# Editing an antibody against acetolactate synthase

The target is acetolactate synthase from Gammaproteobacteria; the sequence shown may be one domain of it. Every structure and every effect below was computed, by comparing how well a model expects each version to bind, and nothing was measured.

Target sequence: MTNNKHNETPVAHLSLICTSNSILLERLLQIVRYRGFQVLNMSSNDLDNGDTEVNFLVKGQAKLTTLKKSLETLIDVQQCYLTDDKAKLATLLEMGFSSMNNPFIGNSAQQQAVG

Starting antibody, heavy and light variable domains: VH: QVQLQQSGAELVKPGASVKLSCKASGYTFIYQDIYWVKQRPGQGLEWIGEIDPDEGDTNFNEKFKSKATLTVDKSSSTAYMQLSSLTSEDSAVYYCTREYYVDYWGQGTLVTVSA VL: DIQMTQSPASLSVSVGETVTITCRASENVYRKLAWYQQKQGKSPQLLVYAARTLADGVPSRFSGSGSGTQYSLKINSLQSEDFGSYYCQHRSSGTRTFGGGTKLEIK

Predicted complex (target, then binder):
């Protein structure tokens, strides 16, 4: 990895609970890009209750709260959470969203919130 | 660790104003709206309004639009609610809260309006 | 403003019973609905958000359901620590409105 000045452009994680439908992801991505954010990573997982969990790792110079509120106003978006967890963000930047279900990450010191 | 620390109890006279504070810590203050909730003794919860700490935009329950003013101080991560023209109907516990899927409430501030 | 009608206003039940609390909205809230528990003298605590998703740390005996204008909170196998007040709240249309509450008491 080259000597990249990542700290000049903020990176954030958004977590969404959505009503499932065939155009959901396309609609969400359209808004993310319209609001001027680059998608670094994303995941979409069907939940047992029939909803869809969507995660975005984004970067951009625009206001994150504007993006969050644009997504929240969609009928199909039940919840949109902008993460406060800098340690989780660092893990997501390094390993992507597959880390959220990885047993090694679940058992590693990186996930352990011990002192 | 997320905390919302509210200011102490207030004993005030009818017709006065009071300004309540809610100091946030343990998360990125501008990422989450701060909501205010009223609860009179022995009664249910009433939503007063919310403020976007990044933009300062507010939304109010119509019942409280002329009663409450919401502000923030980004530098101290503190939200404020001013209640004006106090009457006995304003005697209540007032909560601030950060509502999303990890929900945090302040401890409440008791306001007593007494002649 | 969207009106929330919560029922029943109170219930007297025994430990081990199953309880269902309902909430009706005056218009579609698109499952943007939360359930709160409040014990006497304490701040409310979130149980369910997005109508069906349990908040972190909430026991699986709690469940939320519903869509449109009709929503329910179910408590299976009631425990002694579950007594208190319960509130629904919609989070649709840029406003938030609580239901009138349900007081759950020991029979």
């Amino acid at each position: 990895m080259t000597n990249n000045k990542h700290n000049e452009t903020p990176v954030a994680h958004l977590s969404l609970i959505c009503t499932s439908n065939s155009i959901l992801l396309e609609r969400l991505l359209q808004i993310v890009r319209y609001r001027g954010f680059q998608v670094l990573n994303m995941s979409s997982n069907d939940l047992d209750n029939g909803d869809t969990e969507v995660n975005f790792l984004v970067k951009g110079q625009a206001k994150l709260t504007t993006l969050k509120k644009s997504l929240e106003t969609l009928i199909d978006v039940q919840q949109c959470y902008l993460t406060d967890d800098k340690a989780k963000l660092a893990t997501l930047l390094e390993m992507g969203f597959s880390s959220m279900n990885n047993p090694f990450i679940g058992n590693s010191a990186q996930q352990q919130a011990v002192g | 660790q997320v905390q919302l620390q509210q200011s102490g109890a207030e004993l005030v006279k009818p017709g006065a104003s009071v300004k309540l504070s809610c100091k946030a810590s343990g998360y990125t203050f501008i990422y989450q709206d701060i909501y205010w909730v009223k609860q009179r003794p022995g009664q249910g919860l009433e939503w007063i309004g919310e403020i976007d700490p990044d933009e300062g935009d507010t939304n109010f329950n119509e019942k409280f639009k002329s009663k409450a003013t919401l502000t923030v101080d980004k530098s101290s991560s503190t939200a404020y609610m001013q209640l004006s023209s106090l009457t006995s109907e304003d005697s209540a516990v007032y909560y601030c809260t950060r509502e999303y899927y990890v929900d945090y409430w302040g401890q409440g501030t008791l306001v007593t309006v007494s002649a | 403003d969207i009106q929330m009608t919560q029922s029943p206003a109170s219930l007297s039940v025994s430990v081990g019973e199953t309880v269902t609390i309902t909430c009706r909205a005056s218009e579609n809230v698109y499952r943007k609905l939360a359930w709160y528990q409040q014990k006497q003298g304490k701040s409310p605590q979130l149980l369910v958000y997005a109508a069906r998703t349990l908040a972190d740390g909430v026991p699986s005996r709690f469940s939320g359901s519903g869509s449109g204008t009709q929503y329910s909170l179910k408590i299976n196998s009631l425990q002694s620590e579950d007594f208190g007040s319960y509130y629904c709240q919609h989070r649709s249309s840029g406003t938030r409105t609580f239901g009138g509450g349900t007081k759950l008491e020991i029979k």

Residues are numbered sequentially along each chain, not by an antibody numbering scheme.

## Round 1: heavy Asp54 to Thr, heavy Tyr100 to Trp

This round paired two heavy-chain edits: aspartate 54 to threonine in CDR-H2, and tyrosine 100 to tryptophan in CDR-H3. Asp54 formed a salt bridge with the target's Lys63 and a hydrogen bond with its Thr65. Tyr100 lay against Gln79 on a target strand.

With both edits in place, the binder appears to match the best design so far, by prediction, so the starting antibody stayed in place. Thr54 kept only packing against Lys63, while Trp100 still covered Gln79. Heavy Asp52 picked up a hydrogen bond to Thr65, which may have offset part of the loss.

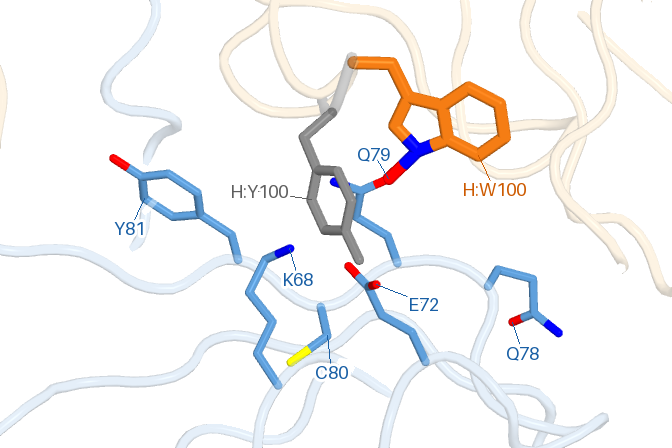
Heavy Tyr100 to Trp, with the old side chain in gray, the new one in orange and target residues including Gln79 and Tyr81 in blue. Only one of the repeated predictions is pictured each time, with dashes for its possible hydrogen bonds; the discussion ignores those that don't recur across predictions.

## Round 2: heavy Tyr101 to Thr

The edit was heavy tyrosine 101 to threonine, in CDR-H3. Tyr101 packed against Gln79 and Tyr81, neighbors on the target's strand.

One would expect this variant to bind the target just as tightly as the best design so far, which was kept. Thr101 still reached both residues. Two light-chain hydrogen bonds disappeared, one from the backbone of Tyr30 to Gln78 and one from Lys32 to the backbone of Val77. The large aromatic ring was probably not essential here, since a small side chain covered the same neighbors.

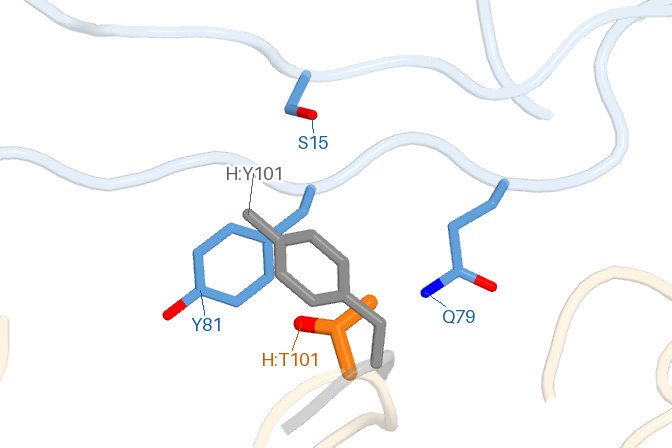
Heavy Tyr101 to Thr, beside the target's Ser15, Gln79 and Tyr81.

## Round 3: heavy Asp54 to Ala

Here heavy aspartate 54 became alanine, removing the charge altogether. As before, the aspartate had its salt bridge to Lys63 and its hydrogen bond to Thr65.

Carrying this edit, the binder is predicted to be unchanged in binding relative to the best design so far, and the starting antibody was kept again. Ala54 was left with only slight contact to Thr65. The salt bridge therefore seems to have added little, perhaps because heavy Glu55 also pairs with Lys63 in the starting design.

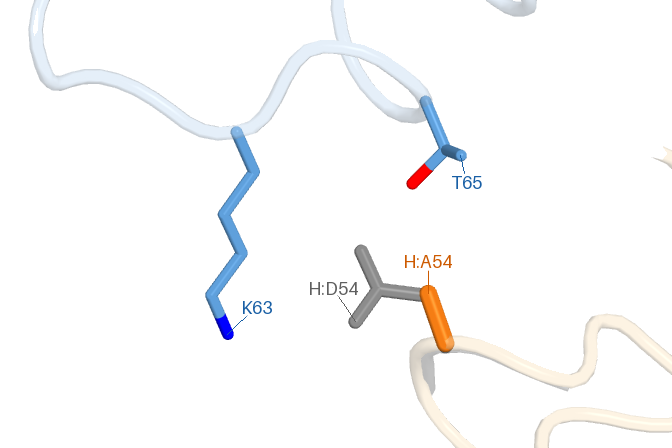
Heavy Asp54 to Ala, near the target's Lys63 and Thr65.

## Round 4: light Tyr30 to Thr, light Arg52 to Asn

Two light-chain edits came together: tyrosine 30 to threonine in CDR-L1, and arginine 52 to asparagine in CDR-L2. Tyr30 packed on Ile75 in a target loop, and its backbone hydrogen-bonded to Gln78. Arg52 packed on Asn49 and hydrogen-bonded to that residue's backbone.

With this pair in place, the binder appears to underperform the best design so far, by prediction, and the edits were dropped. Thr30 kept the backbone hydrogen bond but lost Ile75. Asn52 still packed on Asn49 and hydrogen-bonded to it. A likely factor is the lost nonpolar surface over Ile75, though the pair cannot be separated.

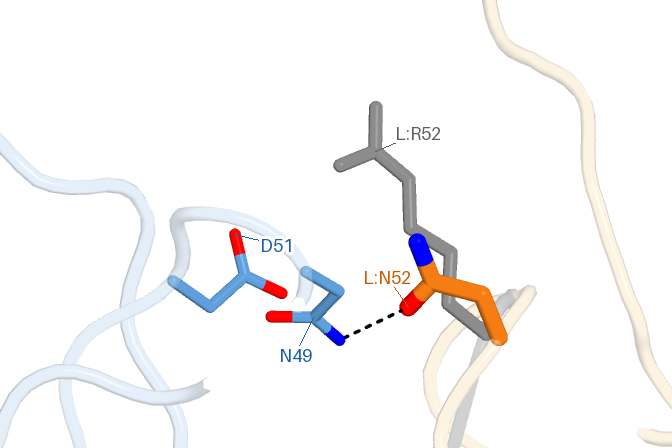
Light Arg52 to Asn, facing the target's Asn49 and Asp51.

## Round 5: heavy Tyr31 to Glu, heavy Ile34 to Ala

Both edits fell in CDR-H1: heavy tyrosine 31 to glutamate and heavy isoleucine 34 to alanine. Tyr31 packed on Leu64, on a target helix, and on Leu82, on a strand. Ile34 had no steady contact with the target.

One would expect this variant to bind the target more tightly than the best design so far. Both edits were carried forward, making a new best design. The antibody shifted on the target, and heavy Tyr100 moved from Gln79 to Thr83 and Asp84, gaining packing and hydrogen bonds. Glu31 itself ended up near Asp84, a like charge that should not help. The gain may come from the new footing of Tyr100, but neither edit can be credited alone.

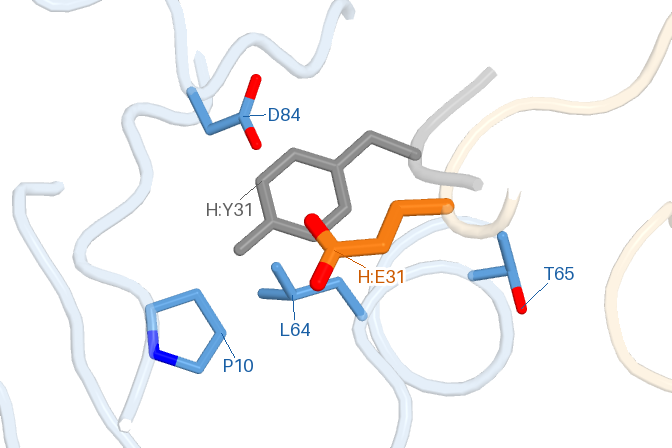
Heavy Tyr31 to Glu, near the target's Leu64 and Asp84, with the old binder laid onto the new pose.

## Round 6: heavy Tyr104 to Gly

Heavy tyrosine 104, in CDR-H3, was changed to glycine. In the new best design this tyrosine packed on Gln112, near the end of the target chain.

Carrying this edit, the binder is predicted to be unchanged in binding relative to the best design so far, which stayed as it was. Gly104 touched nothing steadily, and the pose shifted again. Tyr100 went back to packing on Gln79 and lost its hydrogen bond to Thr83, while Glu31 now packed on Leu82. The contact with Gln112 was probably dispensable.

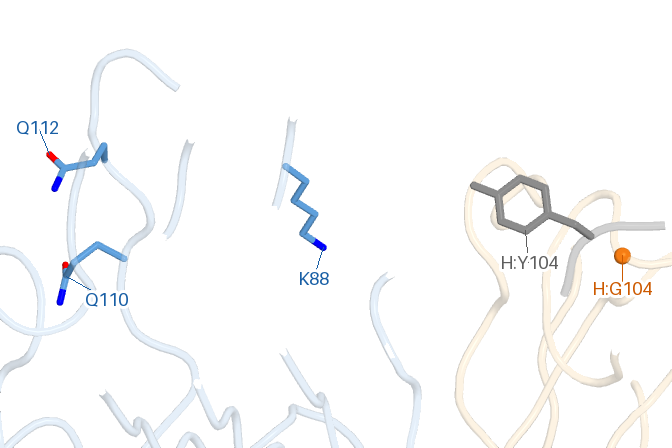
Heavy Tyr104 to Gly, near the target's Lys88, Gln110 and Gln112.

## Round 7: heavy Gly26 to Leu, heavy Tyr100 to Arg

This round changed heavy glycine 26 to leucine in CDR-H1 and heavy tyrosine 100 to arginine in CDR-H3. Gly26 had no steady target contact. Tyr100 packed on Thr83 and hydrogen-bonded to Thr83, Asp84 and the backbone of Asp85.

With these edits in place, the binder appears to underperform the best design so far, by prediction, and neither was kept. Arg100 formed a salt bridge with Asp84, a sensible pairing of charges, and Leu26 still touched nothing. The pose moved, and heavy Gln32 lost its hydrogen bond to the backbone of Leu82. These contacts do not show which edit did the harm.

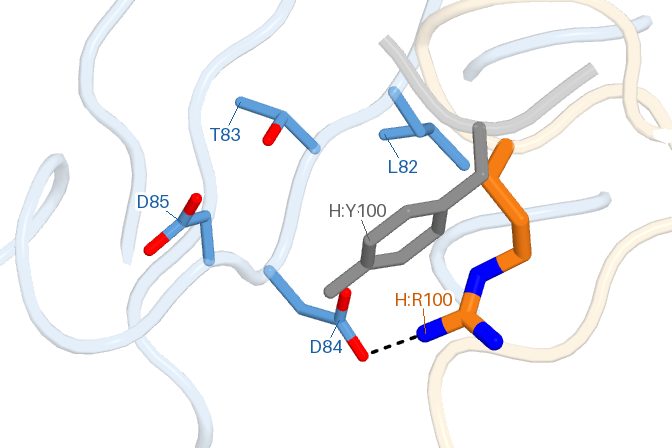
Heavy Tyr100 to Arg, beside the target's Leu82, Thr83, Asp84 and Asp85.

## Round 8: heavy Asp52 to Tyr, heavy Asp54 to His

Both edits were in CDR-H2: heavy aspartate 52 to tyrosine and heavy aspartate 54 to histidine. Asp52 formed a salt bridge with Lys69 on a target helix. Asp54, after the earlier shift, made only marginal contact with Lys63.

One would expect this variant to bind the target far more weakly than the best design so far, and it was set aside. The model could not settle on a reliable binding arrangement, so there are no new contacts to interpret. The two edits removed two negative charges from a surface rich in lysine, which is a plausible cause. Their separate shares are unknown.

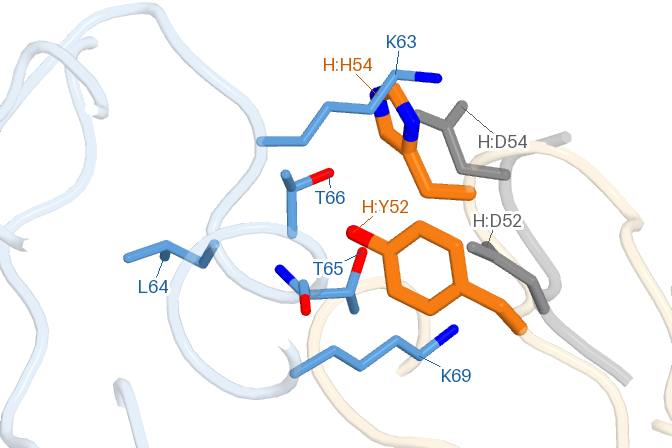
Heavy Asp52 to Tyr and Asp54 to His, near the target's Lys63 and Lys69, with the variant laid onto the earlier design's pose.

## Round 9: heavy Tyr101 to Ile

Heavy tyrosine 101 was edited again, this time to isoleucine. In the best design so far, its backbone hydrogen-bonded with the backbone of Leu82, and its side chain packed on Thr83.

Carrying this edit, the binder is predicted to be unchanged in binding relative to the best design so far, which was retained. Ile101 packed on Gln79 and Tyr81 instead, while neighboring Tyr100 gave up its contacts with Thr83. As with threonine earlier, a side chain without a ring seems to be tolerated here.

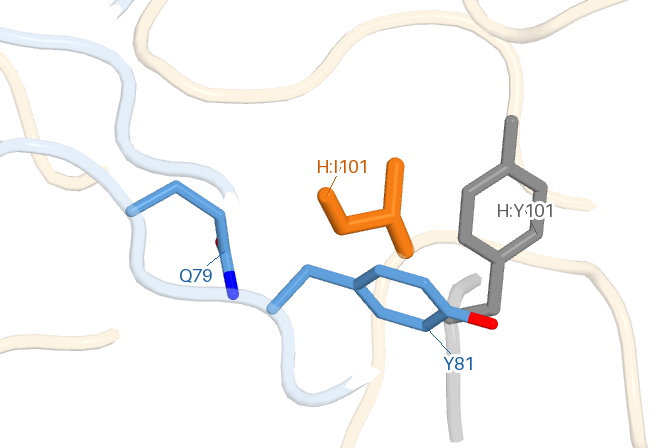
Heavy Tyr101 to Ile, against the target's Gln79 and Tyr81, with the old binder laid onto the new pose.

## Round 10: light Tyr30 to Asp, light Arg91 to Ile

The light-chain edits were tyrosine 30 to aspartate in CDR-L1 and arginine 91 to isoleucine in CDR-L3. Tyr30 packed on Ile75, and Arg91 hydrogen-bonded to Gln79 and Tyr81.

With both in place, the binder appears to fall far behind the best design so far, by prediction, and the edits were discarded. Again no trustworthy arrangement emerged. Aspartate is a poor partner for nonpolar Ile75, and isoleucine's side chain cannot hydrogen-bond, so either change could have hurt.

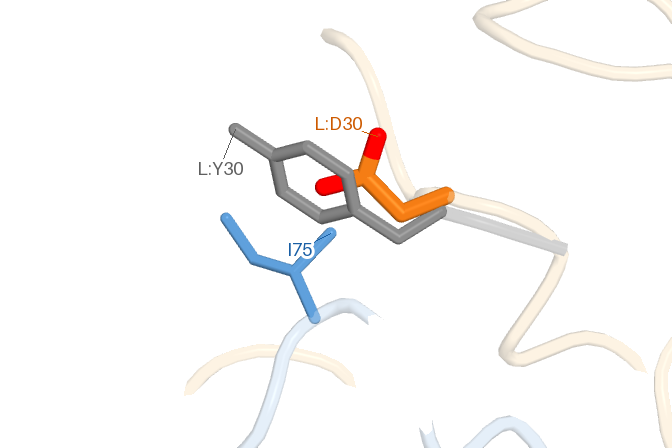
Light Tyr30 to Asp, near the target's Ile75, with the variant laid onto the earlier design's pose.

## Round 11: light Arg31 to Lys

Light arginine 31, in CDR-L1, became lysine, one positive charge for another. Arg31 hydrogen-bonded to Thr19 and formed a salt bridge with Asp51 on a target strand.

One would expect this variant to bind the target more tightly than the best design so far. The edit was carried forward on top of Glu31 and Ala34 in the heavy chain. Lys31 kept the salt bridge, gave up Thr19 and packed on Gln78. Light Arg52 exchanged its salt bridge with Asp51 for one with Asp48, so two positive side chains now served two different aspartates, which may explain the gain.

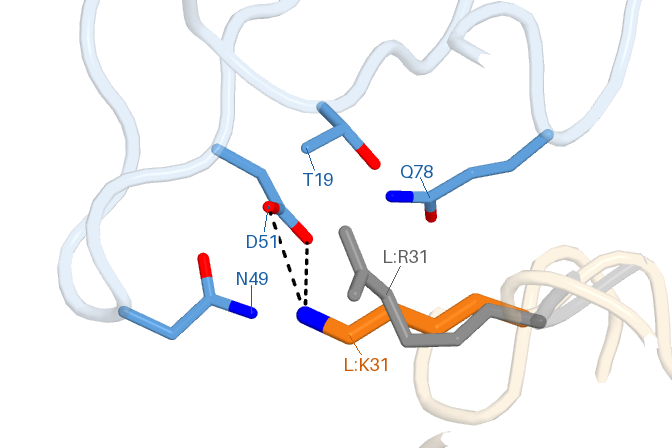
Light Arg31 to Lys, among the target's Thr19, Asn49, Asp51 and Gln78.

## Round 12: light Arg96 to Leu

Light arginine 96, in CDR-L3, was changed to leucine. Arg96 came only marginally close to Glu72 on a target helix.

Carrying this edit, the binder is predicted to be badly impaired in binding relative to the best design so far, which was kept. Leu96 made no steady contact, and light Arg91 lost its hydrogen bonds to Gln79 and Tyr81. Losing a positive charge near Glu72 may matter, but so slight a direct contact does not explain so large a drop.

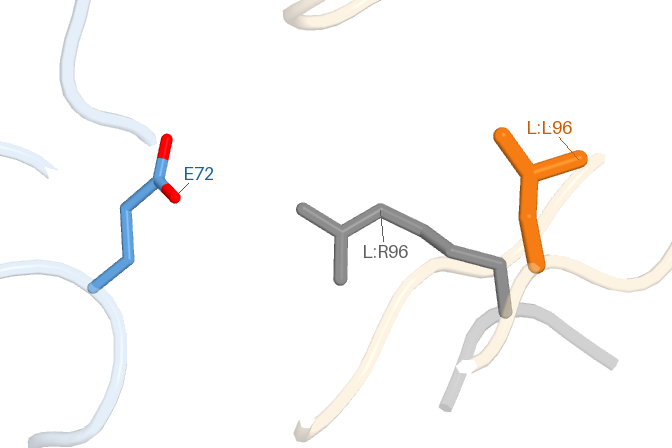
Light Arg96 to Leu, near the target's Glu72.

## Round 13: heavy Tyr100 to Ser

Heavy tyrosine 100 was now cut down to serine. The tyrosine packed on Thr83 and hydrogen-bonded to Thr83 and Asp84.

With this edit in place, the binder appears to match the best design so far, by prediction, so the tyrosine stayed. Ser100 kept only a hydrogen bond from its backbone to Tyr81, and heavy Asp52 now packed on Thr65. The tyrosine's many contacts were apparently not decisive.

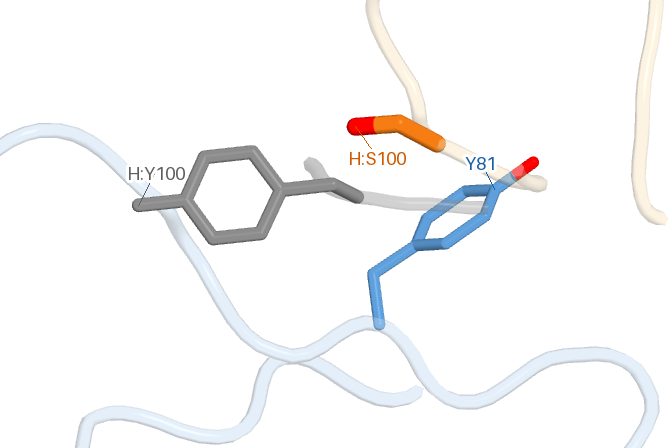
Heavy Tyr100 to Ser, near the target's Tyr81, with the old binder laid onto the new pose.

## Round 14: light Thr53 to Pro

Light threonine 53, in CDR-L2, became proline. Thr53 only grazed Ile17 on a target strand.

One would expect this variant to bind the target more weakly than the best design so far, and it was not kept. Pro53 actually packed on Ile17, so the contacts do not explain the loss. Proline's stiffening of the loop is one possibility.

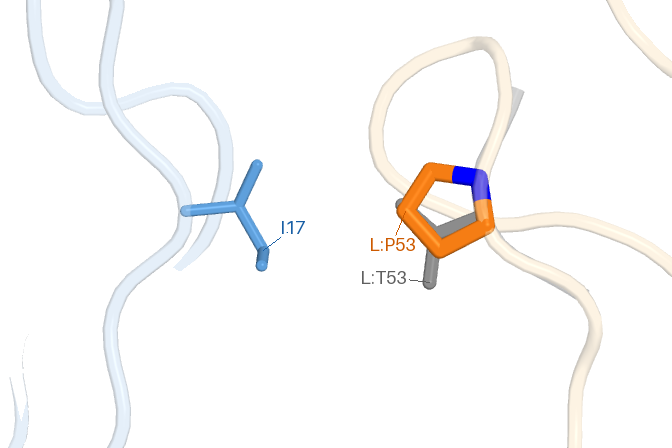
Light Thr53 to Pro, against the target's Ile17.

## Round 15: heavy Asp54 to Trp

Heavy aspartate 54 was replaced by tryptophan. In the best design so far, Asp54 packed on Lys63 and formed a salt bridge with it.

Carrying this edit, the binder is predicted to be impaired in binding relative to the best design so far, and the aspartate stayed. Trp54 still packed on Lys63 but without the charge pairing, and light Arg52 lost its salt bridge with Asp48. Since alanine and threonine were tolerated here in the starting design, the bulk of tryptophan may be part of the problem.

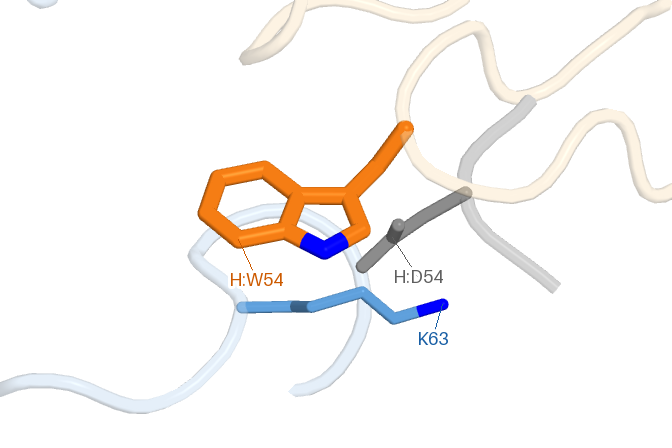
Heavy Asp54 to Trp, over the target's Lys63.

## The best design

The overall best is the design from round 11, with heavy Tyr31 to Glu, heavy Ile34 to Ala and light Arg31 to Lys. It is predicted to bind far better than the starting antibody.

Best design, heavy and light variable domains: VH: QVQLQQSGAELVKPGASVKLSCKASGYTFIEQDAYWVKQRPGQGLEWIGEIDPDEGDTNFNEKFKSKATLTVDKSSSTAYMQLSSLTSEDSAVYYCTREYYVDYWGQGTLVTVSA VL: DIQMTQSPASLSVSVGETVTITCRASENVYKKLAWYQQKQGKSPQLLVYAARTLADGVPSRFSGSGSGTQYSLKINSLQSEDFGSYYCQHRSSGTRTFGGGTKLEIK

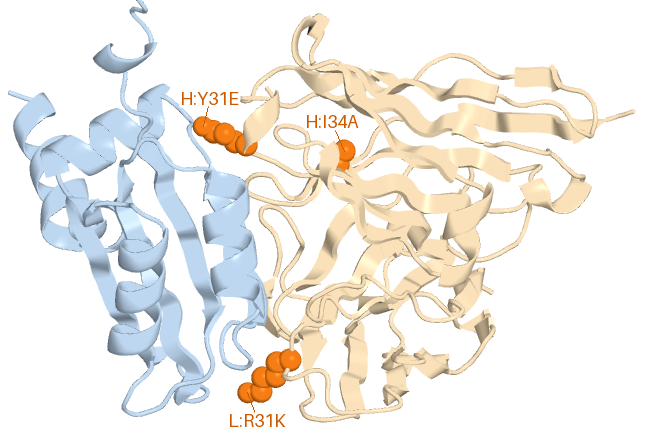
The whole complex, with the target in pale blue, the binder in pale orange and the side chains that differ from the start as orange spheres.

## What this target wants from a binder

The predictions favor matching charge to charge. On the heavy chain, Asp52 faces Lys69, while Asp54 and Glu55 face Lys63. Keeping acids here looks prudent, although Asp54 alone tolerated small replacements in the starting design. Tryptophan there was disfavored, as was removing both aspartates together.

The light chain calls for the opposite charge. Position 31 favors lysine over arginine, opposite Asp51, and Arg52 pairs with Asp48. Arg96 should stay, even though its contacts do not show why. Arg91 hydrogen-bonds to Gln79 and Tyr81 and is best left alone, though it was only tested alongside Tyr30. That tyrosine suits nonpolar Ile75, and both pairs of edits that replaced it were predicted to weaken binding.

The heavy chain's CDR-H3 is more forgiving. Positions 100, 101 and 104 each accepted a much smaller side chain with little predicted change. Arginine at 100 is a doubtful choice, since it was tried only together with leucine at 26. Glutamate at 31 and alanine at 34 are favored as a pair, with their individual merits unresolved. Proline at light position 53 is best avoided: touching more of the target did not, by itself, predict tighter binding.